Minibinder design against ATP synthase subunit delta

The target is the cyanelle ATP synthase subunit delta of Cyanophora paradoxa.

Target sequence: MKQSAVVSKITQPYAEALLEMAQKYDIVETVNNDITLILNCLQNSTKLQQFLANPLVKKSSKKNFFEKTLAKEIHPYTFKFLLLVIDRGRISCLEIIAQKYQSLILKLTKTELAEVVTAVPLSSEQEAALNNIIKELTNANEVKLVFKIDQNLIGGFIINIGSKVVDASLLGQLLRIGNYLGLETV

Starting binder: QTLDELFEKFGPNRRPGESDRQYRFRLYQLYEWRQMTPEEKRKVVRVARRVMEALREFGVIPPPDEQ

A model of the two together, with the target as the first chain:
Amino acid sequence: MKQSAVVSKITQPYAEALLEMAQKYDIVETVNNDITLILNCLQNSTKLQQFLANPLVKKSSKKNFFEKTLAKEIHPYTFKFLLLVIDRGRISCLEIIAQKYQSLILKLTKTELAEVVTAVPLSSEQEAALNNIIKELTNANEVKLVFKIDQNLIGGFIINIGSKVVDASLLGQLLRIGNYLGLETV
Amino acid sequence: QTLDELFEKFGPNRRPGESDRQYRFRLYQLYEWRQMTPEEKRKVVRVARRVMEALREFGVIPPPDEQ
Repeated sequence: MKQSAVVSKITQPYAEALLEMAQKYDIVETVNNDITLILNCLQNSTKLQQFLANPLVKKSSKKNFFEKTLAKEIHPYTFKFLLLVIDRGRISCLEIIAQKYQSLILKLTKTELAEVVTAVPLSSEQEAALNNIIKELTNANEVKLVFKIDQNLIGGFIINIGSKVVDASLLGQLLRIGNYLGLETV
Repeated sequence: QTLDELFEKFGPNRRPGESDRQYRFRLYQLYEWRQMTPEEKRKVVRVARRVMEALREFGVIPPPDEQ
């Protein structure tokens, strides 16, 4: 927990610098796609994380690794950023830097993430209606919905809004959303 | 019943011990994956394979068994 706070303080400037560069060249979404690709690699390989975190592995070896694996698949400025992070000795924090970049993007665009759990798949019309209602409820500019089916759910739906503290007034609004979408049995 | 009680009962597919940051990250990954075109998904697989091969070349994981 205390070590996590120190890592957060160290990594924040790198995420902000990446965003500043991406905004300057109007490539914010391109860099976000590259960051998502990098995060998929890190999250699916503990050996990769260990390799990057190993201080006995030379910076040149880490740069060569990224050149072989990513250089042709990501934007040159994203790649140059990775090289900078290696040069500054912070590549072991790459996962946290990348996550902070994504968080900065969500904050900048006033985008909310929500998980929607239903007993049956929603129609595209129902999904669009739900998107608009959640957008209004959260006062967000954009809402990204992740749908999940739980056949054990007895009627209705569950909405988990990750960035919002849930209160009693929200429950009433969620129940009205259920009625509006017609998710109750007749 | 309170909204907190309903949220705990019907709420998240949040894994035990998962922090808010870990949960939001997992939701973001799921969203991005589901929005990917087949070509974009193939790129993710291609890069993952290339990462595995490079880790073998650097001696981080053992080479495949020989027959």

None of these binders has been made or assayed, so all structures and binding effects are computed predictions.

1. Val47→Ile is predicted to bind worse than the starting binder, which remains the parent. Val47, in the binder's third helix, rests against target Leu37 and Glu73. Isoleucine is just one carbon larger, yet the variant cannot be placed reliably on the target, suggesting little spare room here.

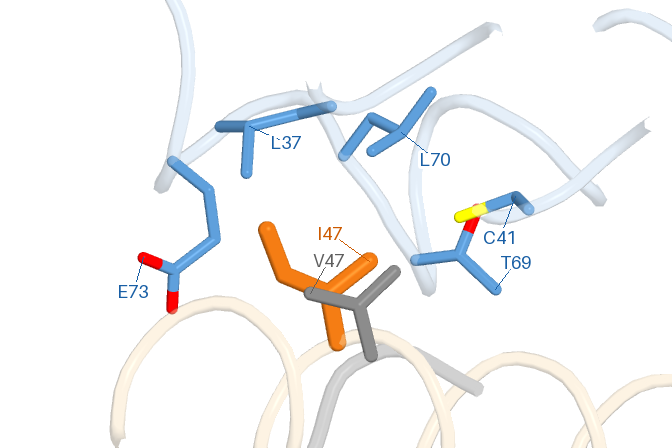
Val47→Ile near target Leu37, Cys41 and Glu73, with the old side chain gray, the new one orange and target residues blue. Only one of the repeated predictions is pictured each time, with dashes for its possible hydrogen bonds; the description keeps to bonds found in a majority of the models.

2. Val47→Tyr is expected to hurt badly and is dropped. The model settles on no clear binding mode. If isoleucine already crowds the space beside target Leu37 and Glu73, a rigid aromatic ring would presumably fit even less well.

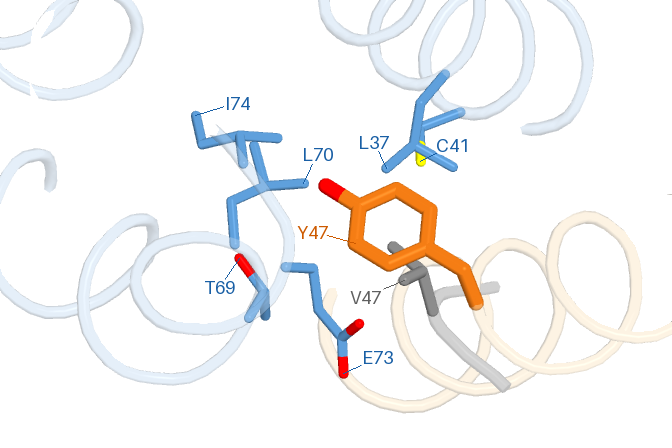
Val47→Tyr, overlaid on the parent's pose, near target Leu37, Leu70 and Glu73.

3. Arg50→Lys leaves predicted binding about the same, and the parent stands. Lysine preserves this third-helix position's salt bridge to target Glu73 and its contact with Thr69, but not arginine's hydrogen bond to the Thr69 backbone. Binder Phe10 and Asn13 also lose contacts. The positive charge may matter more than the hydrogen bond.

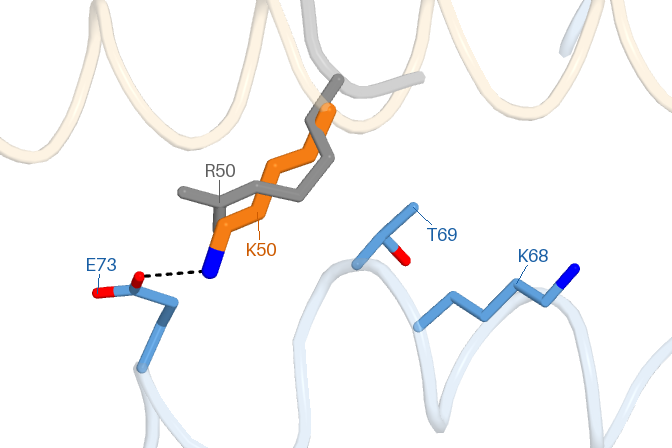
Arg50→Lys beside target Lys68, Thr69 and Glu73.

4. Gln29→Met is predicted to bind much better and becomes the parent. Gln29, in the second helix, only grazes target Leu39, Asn40 and Gln43, whereas methionine settles against Thr36, Leu39 and Asn40. Its flexible, nonpolar chain probably covers this helical surface without the cost of burying an amide. Binder Phe58 loses contact with target Asn64.

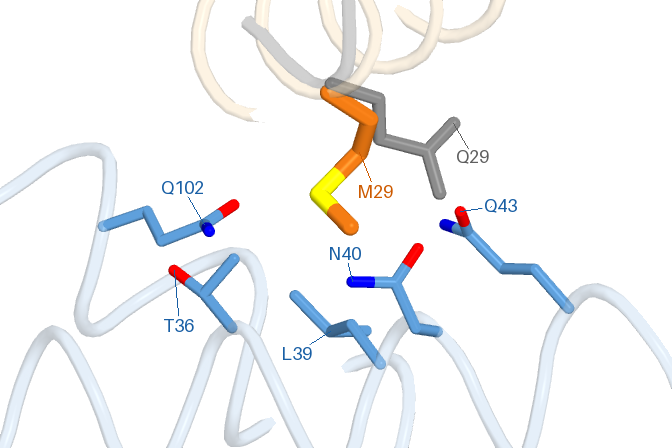
Gln29→Met among target Thr36, Leu39, Asn40 and Gln43.

5. Arg24→Glu is expected to hurt severely and is rejected. In the parent, this second-helix arginine hydrogen-bonds to the backbone of target Leu113; the variant has no dependable placement. Glutamate cannot donate that bond, and its charge may be repelled by nearby target Glu115.

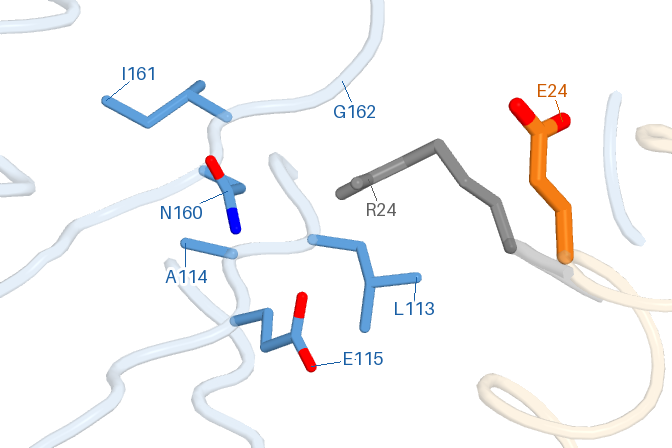
Arg24→Glu, overlaid on the parent's pose, near target Leu113, Glu115 and Gly162.

6. Pro12→Asp + Leu27→Phe + Arg34→Leu + Val51→Phe is predicted to bind far worse, so the parent is retained. In the parent, Leu27 lies against target Glu115 and Val146, Val51 meets Leu48, Phe65 and Thr69, and Arg34 bonds to the Phe147 backbone. Loop residue Pro12 just brushes target Lys148. The new rings may be too bulky, and leucine cannot replace arginine's hydrogen bond, but the unresolved complex singles out no cause.

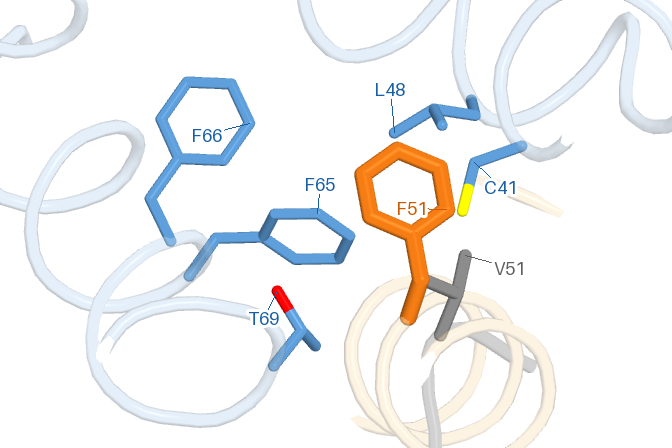
Val51→Phe, overlaid on the parent's pose, near target Leu48, Phe65 and Thr69.

7. Arg24→His + Ala54→Val + Glu57→Tyr + Val60→Trp is expected to hurt greatly and is discarded, with no trustworthy pose emerging. The set disturbs Arg24's bond to target Leu113 and removes the charge that pairs Glu57 with target Lys68. It also enlarges Ala54, which faces target Phe65, and Val60, which meets Lys47 and Phe51. Lost polar pairing and crowding could both contribute.

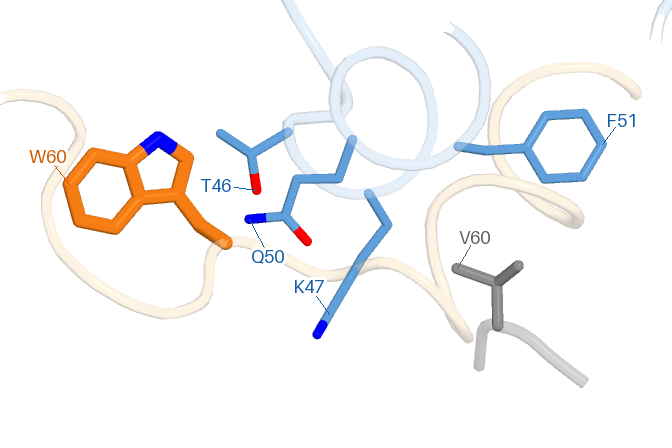
Val60→Trp, overlaid on the parent's pose, near target Lys47, Gln50 and Phe51.

8. Arg21→Leu + Phe25→Asn is expected to help, and both second-helix mutations carry forward. Arg21 has no persistent partner in the parent, while leucine lies along target Gln99 and Lys100. Asn25 keeps phenylalanine's contact with target Gln99 and adds hydrogen bonds to Gln43, Gln99 and Gln102, so an amide seems well suited to this glutamine cluster. Binder Tyr31 and Glu32 give up some contacts. Neither mutation can be credited alone.

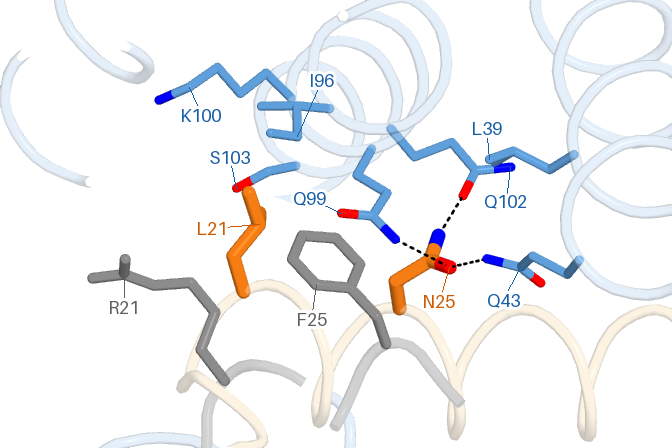
Arg21→Leu + Phe25→Asn near target Gln43, Gln99, Lys100 and Gln102.

9. Leu3→Lys + Tyr28→Trp + Arg34→Lys + Phe58→Lys is predicted to bind much worse and is set aside. The variant's position on the target is uncertain. Charges replace Leu3, against target Val166, and Phe58, against Phe51 and Phe65, probably a poor match for these nonpolar surfaces. Tryptophan removes the hydroxyl of Tyr28, which hydrogen-bonds to target Asn32. Lysine might preserve Arg34's salt bridge to target Glu127, though that cannot be checked.

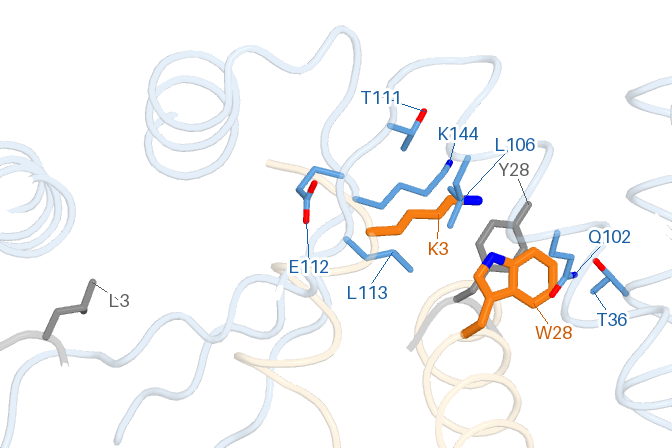
Leu3→Lys + Tyr28→Trp, overlaid on the parent's pose, with target Gln102, Leu106, Leu113 and Lys144.

10. Arg14→Tyr + Leu21→Arg + Asn25→Ser + Met36→Asn makes no appreciable difference to predicted binding, so the parent stays. Arg21 touches target Ile96 and hydrogen-bonds to Gln99, while Ser25 keeps only the Gln102 bond among asparagine's polar links. The loop positions 14 and 36 contribute little before or after. Binder Leu6 and Phe10 gain contact with target Leu171, so gains and losses may cancel.

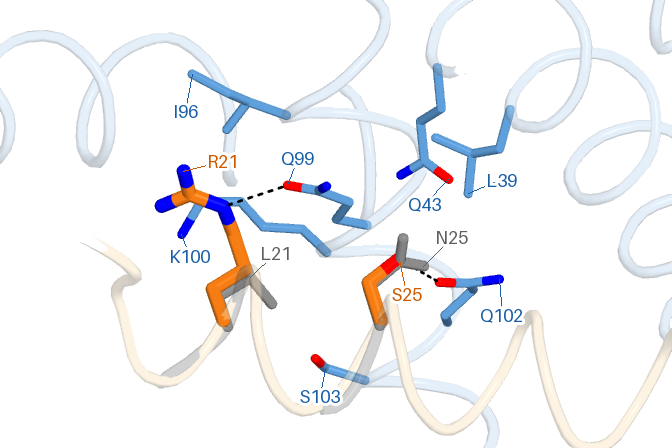
Leu21→Arg + Asn25→Ser near target Gln43, Ile96, Gln99 and Gln102.

11. Glu57→Lys is expected to hurt sharply and is not kept. Glu57, late in the third helix, forms a salt bridge with target Lys68. Reversing the charge likely turns attraction into repulsion, and this mutation alone leaves the model without a convincing complex.

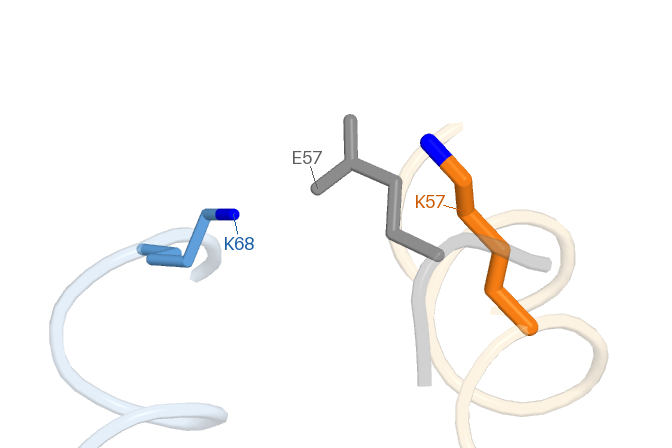
Glu57→Lys, overlaid on the parent's pose, beside target Lys68.

12. Gly11→Asp + Arg24→Trp + Leu27→Phe + Tyr28→Leu is predicted to bind far worse than the parent, which is unchanged. Arg24, here paired with target Glu112, loses its charge, and Tyr28 loses the ring that lies against target Gln102, Leu106 and Lys144. Phenylalanine may crowd Leu27's site on the target's strands, while Gly11 hardly reaches target Asn160. Without a reliable pose, these effects cannot be separated.

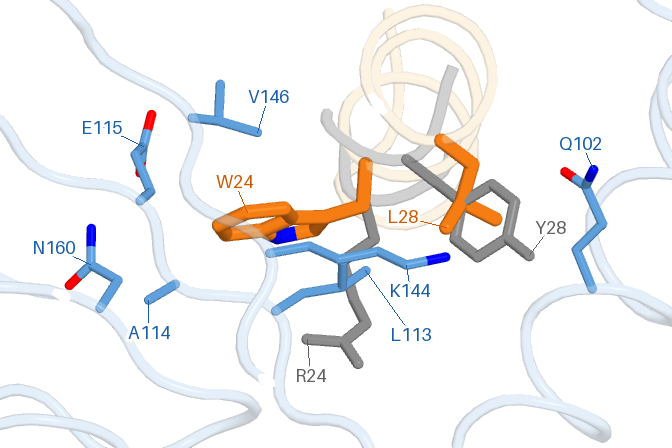
Arg24→Trp + Tyr28→Leu near target Gln102, Leu113, Glu115 and Lys144.

13. Phe7→Met + Asp20→Ser + Arg46→Glu + Glu57→Asp is expected to hurt heavily and is rejected. The binder shifts, the salt bridges from Arg46 to target Glu73 and from Glu57 to target Lys68 disappear, and binder Leu21 leaves target Lys100. Glu46 may repel its former partner, and Asp57 may be too short despite keeping the charge. Positions 7 and 20 lack lasting contacts in either design.

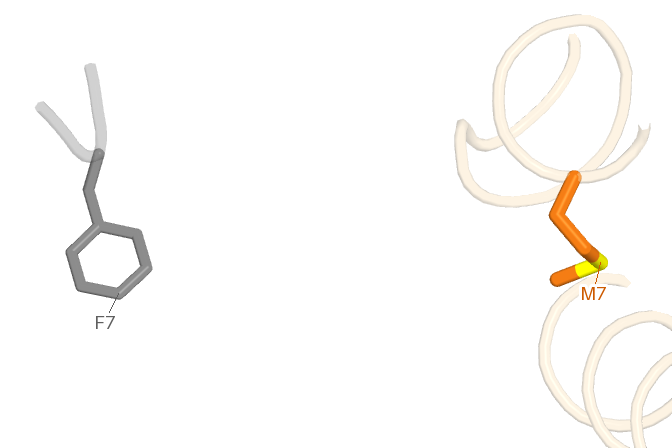
Phe7→Met, with the old binder laid onto the new pose and no target residue near enough to draw.

14. Tyr28→Ser + Lys43→Met is predicted to bind much worse, and the parent holds. No credible docking is found. Serine is probably too small to cover target Leu106 or reach Asn32 as tyrosine does. Methionine cannot reproduce the hydrogen bond from Lys43, early in the third helix, to the backbone of target Glu73. Either loss could be responsible.

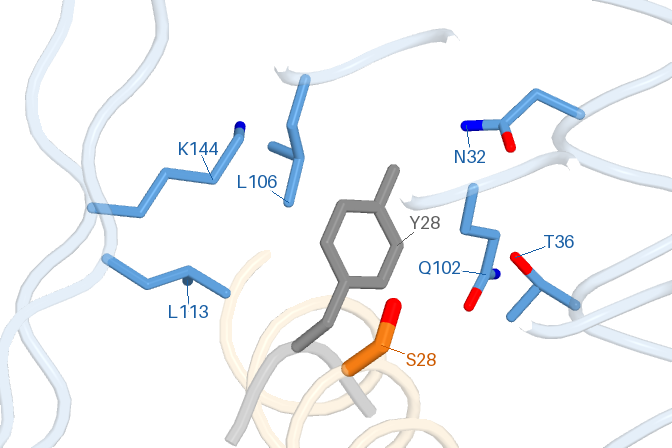
Tyr28→Ser, overlaid on the parent's pose, near target Asn32, Gln102, Leu106 and Lys144.

15. Gln22→Ala + Glu32→Gln + Lys43→His + Ala48→Asn is predicted to bind better and becomes the parent. Where Glu32 only skims the surface, Gln32 touches and hydrogen-bonds to target Thr36. His43 maintains a hydrogen bond to target Glu73, Asn48 newly reaches Cys41, and position 22 stays peripheral. Binder Arg34 regains its bond to the target Phe147 backbone. These gains apparently outweigh losses that include Arg46's salt bridge and Asn25's bond to target Gln99, though no mutation is isolated.

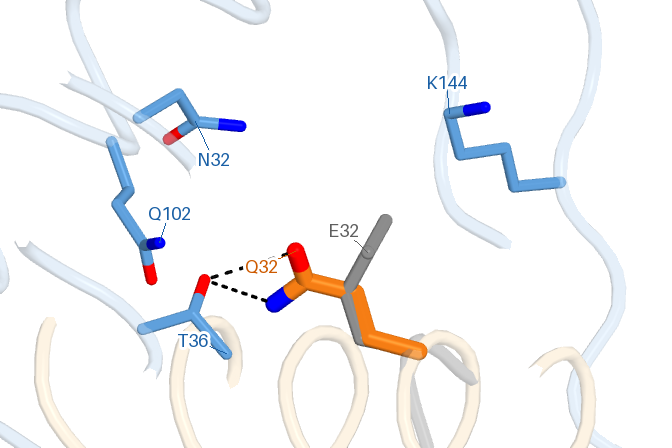
Glu32→Gln near target Asn32, Thr36, Gln102 and Lys144.

16. Phe10→Met + Leu21→Tyr + Val51→Lys + Phe58→Ile is expected to hurt substantially and is dropped, its binding mode undetermined. It removes the rings of Phe10, against target Leu153 and Ile158, and Phe58, against Phe51, Asn64 and Phe65. It also enlarges Leu21 beside target Gln99 and Lys100, and puts a charge where Val51 meets Cys41 and Thr69. Poorer nonpolar packing is a plausible explanation.

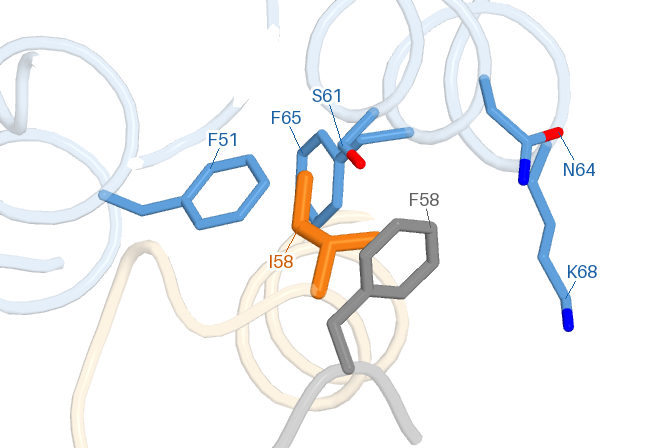
Phe58→Ile, overlaid on the parent's pose, near target Phe51, Asn64 and Phe65.

17. Val47→Ala + Glu57→Gln is predicted to bind far worse and is not adopted. Alanine still touches target Leu37 but no longer Glu73, and neutral Gln57 makes only glancing contact with target Lys68. Added contacts from binder Val51 and Phe58 do not appear to compensate. The result fits a need for valine's size and glutamate's charge, without showing which matters more.

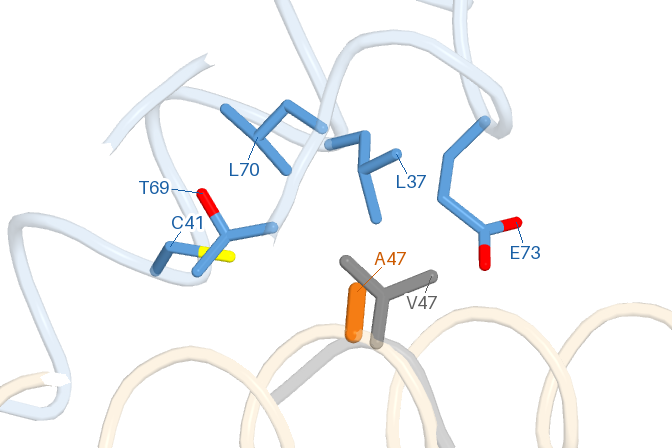
Val47→Ala near target Leu37, Cys41 and Glu73.

18. Phe10→Ile + Asn25→Lys + Tyr28→His + Met29→Ser is expected to hurt badly, leaving the parent in place. The model cannot seat this variant with confidence. Smaller residues probably weaken the contacts of Phe10 with target Leu153 and Ile158, Tyr28 with Leu106, and Met29 with Leu39. Lysine also replaces the amide that bonds to target Gln43 and Gln102. Their separate effects are unknown.

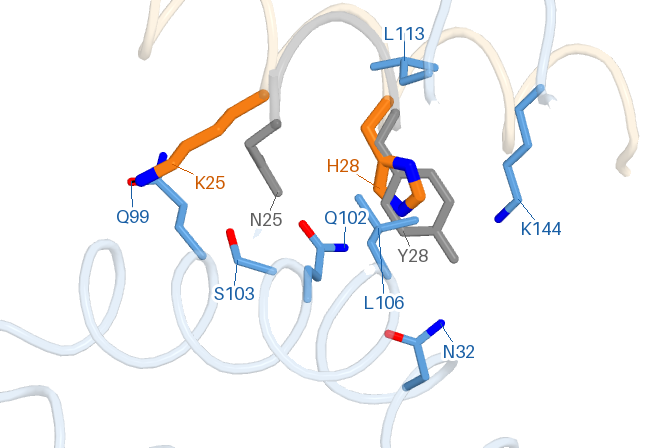
Asn25→Lys + Tyr28→His near target Asn32, Gln99, Gln102 and Leu106.

The best design comes from round 15 and also carries the mutations of rounds 4 and 8. It is predicted to bind far better than the starting binder, with a confidently modelled interface.

Final binder: QTLDELFEKFGPNRRPGESDLAYRNRLYMLYQWRQMTPEEKRHVVRVNRRVMEALREFGVIPPPDEQ

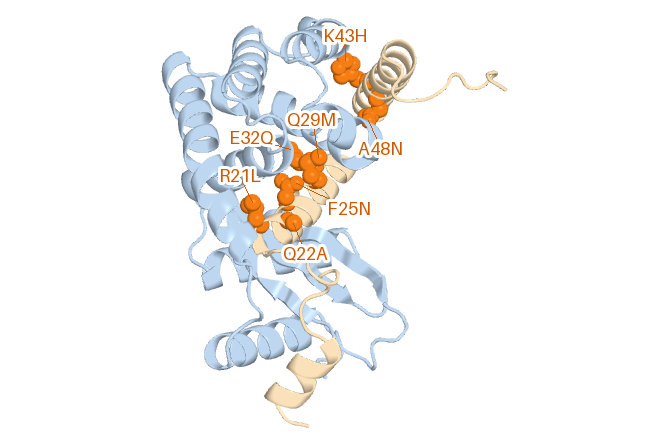
The final complex, with the target pale blue, the binder pale orange and side chains that differ from the start as orange spheres.

On the binder's second helix, the predictions favor methionine at 29 against target Thr36, Leu39 and Asn40, and arginine at 24 beside target Leu113. Evidence from combined mutations also supports Leu27 against the target's strands, Tyr28 between target Asn32 and Leu106, a small polar residue at 25 facing the glutamines, and Gln32 at target Thr36. Position 21 appears to accept leucine or arginine.

On the third helix, they favor valine at 47 against target Leu37, glutamate at 57 opposite Lys68, and a positive residue at 50 with a hydrogen-bonding one at 43 near Glu73. Binder Val51, Leu55 and Phe58 cover the surface running from target Cys41 to Phe51 and Phe65, while Phe10 in the first helix meets target Leu153 and Ile158.

The clearest things to avoid, according to the predictions, are enlarging Val47 and reversing the charge at 24 or 57. Replacing Phe10, Tyr28 or Phe58 also looks risky, although those mutations occur only alongside others.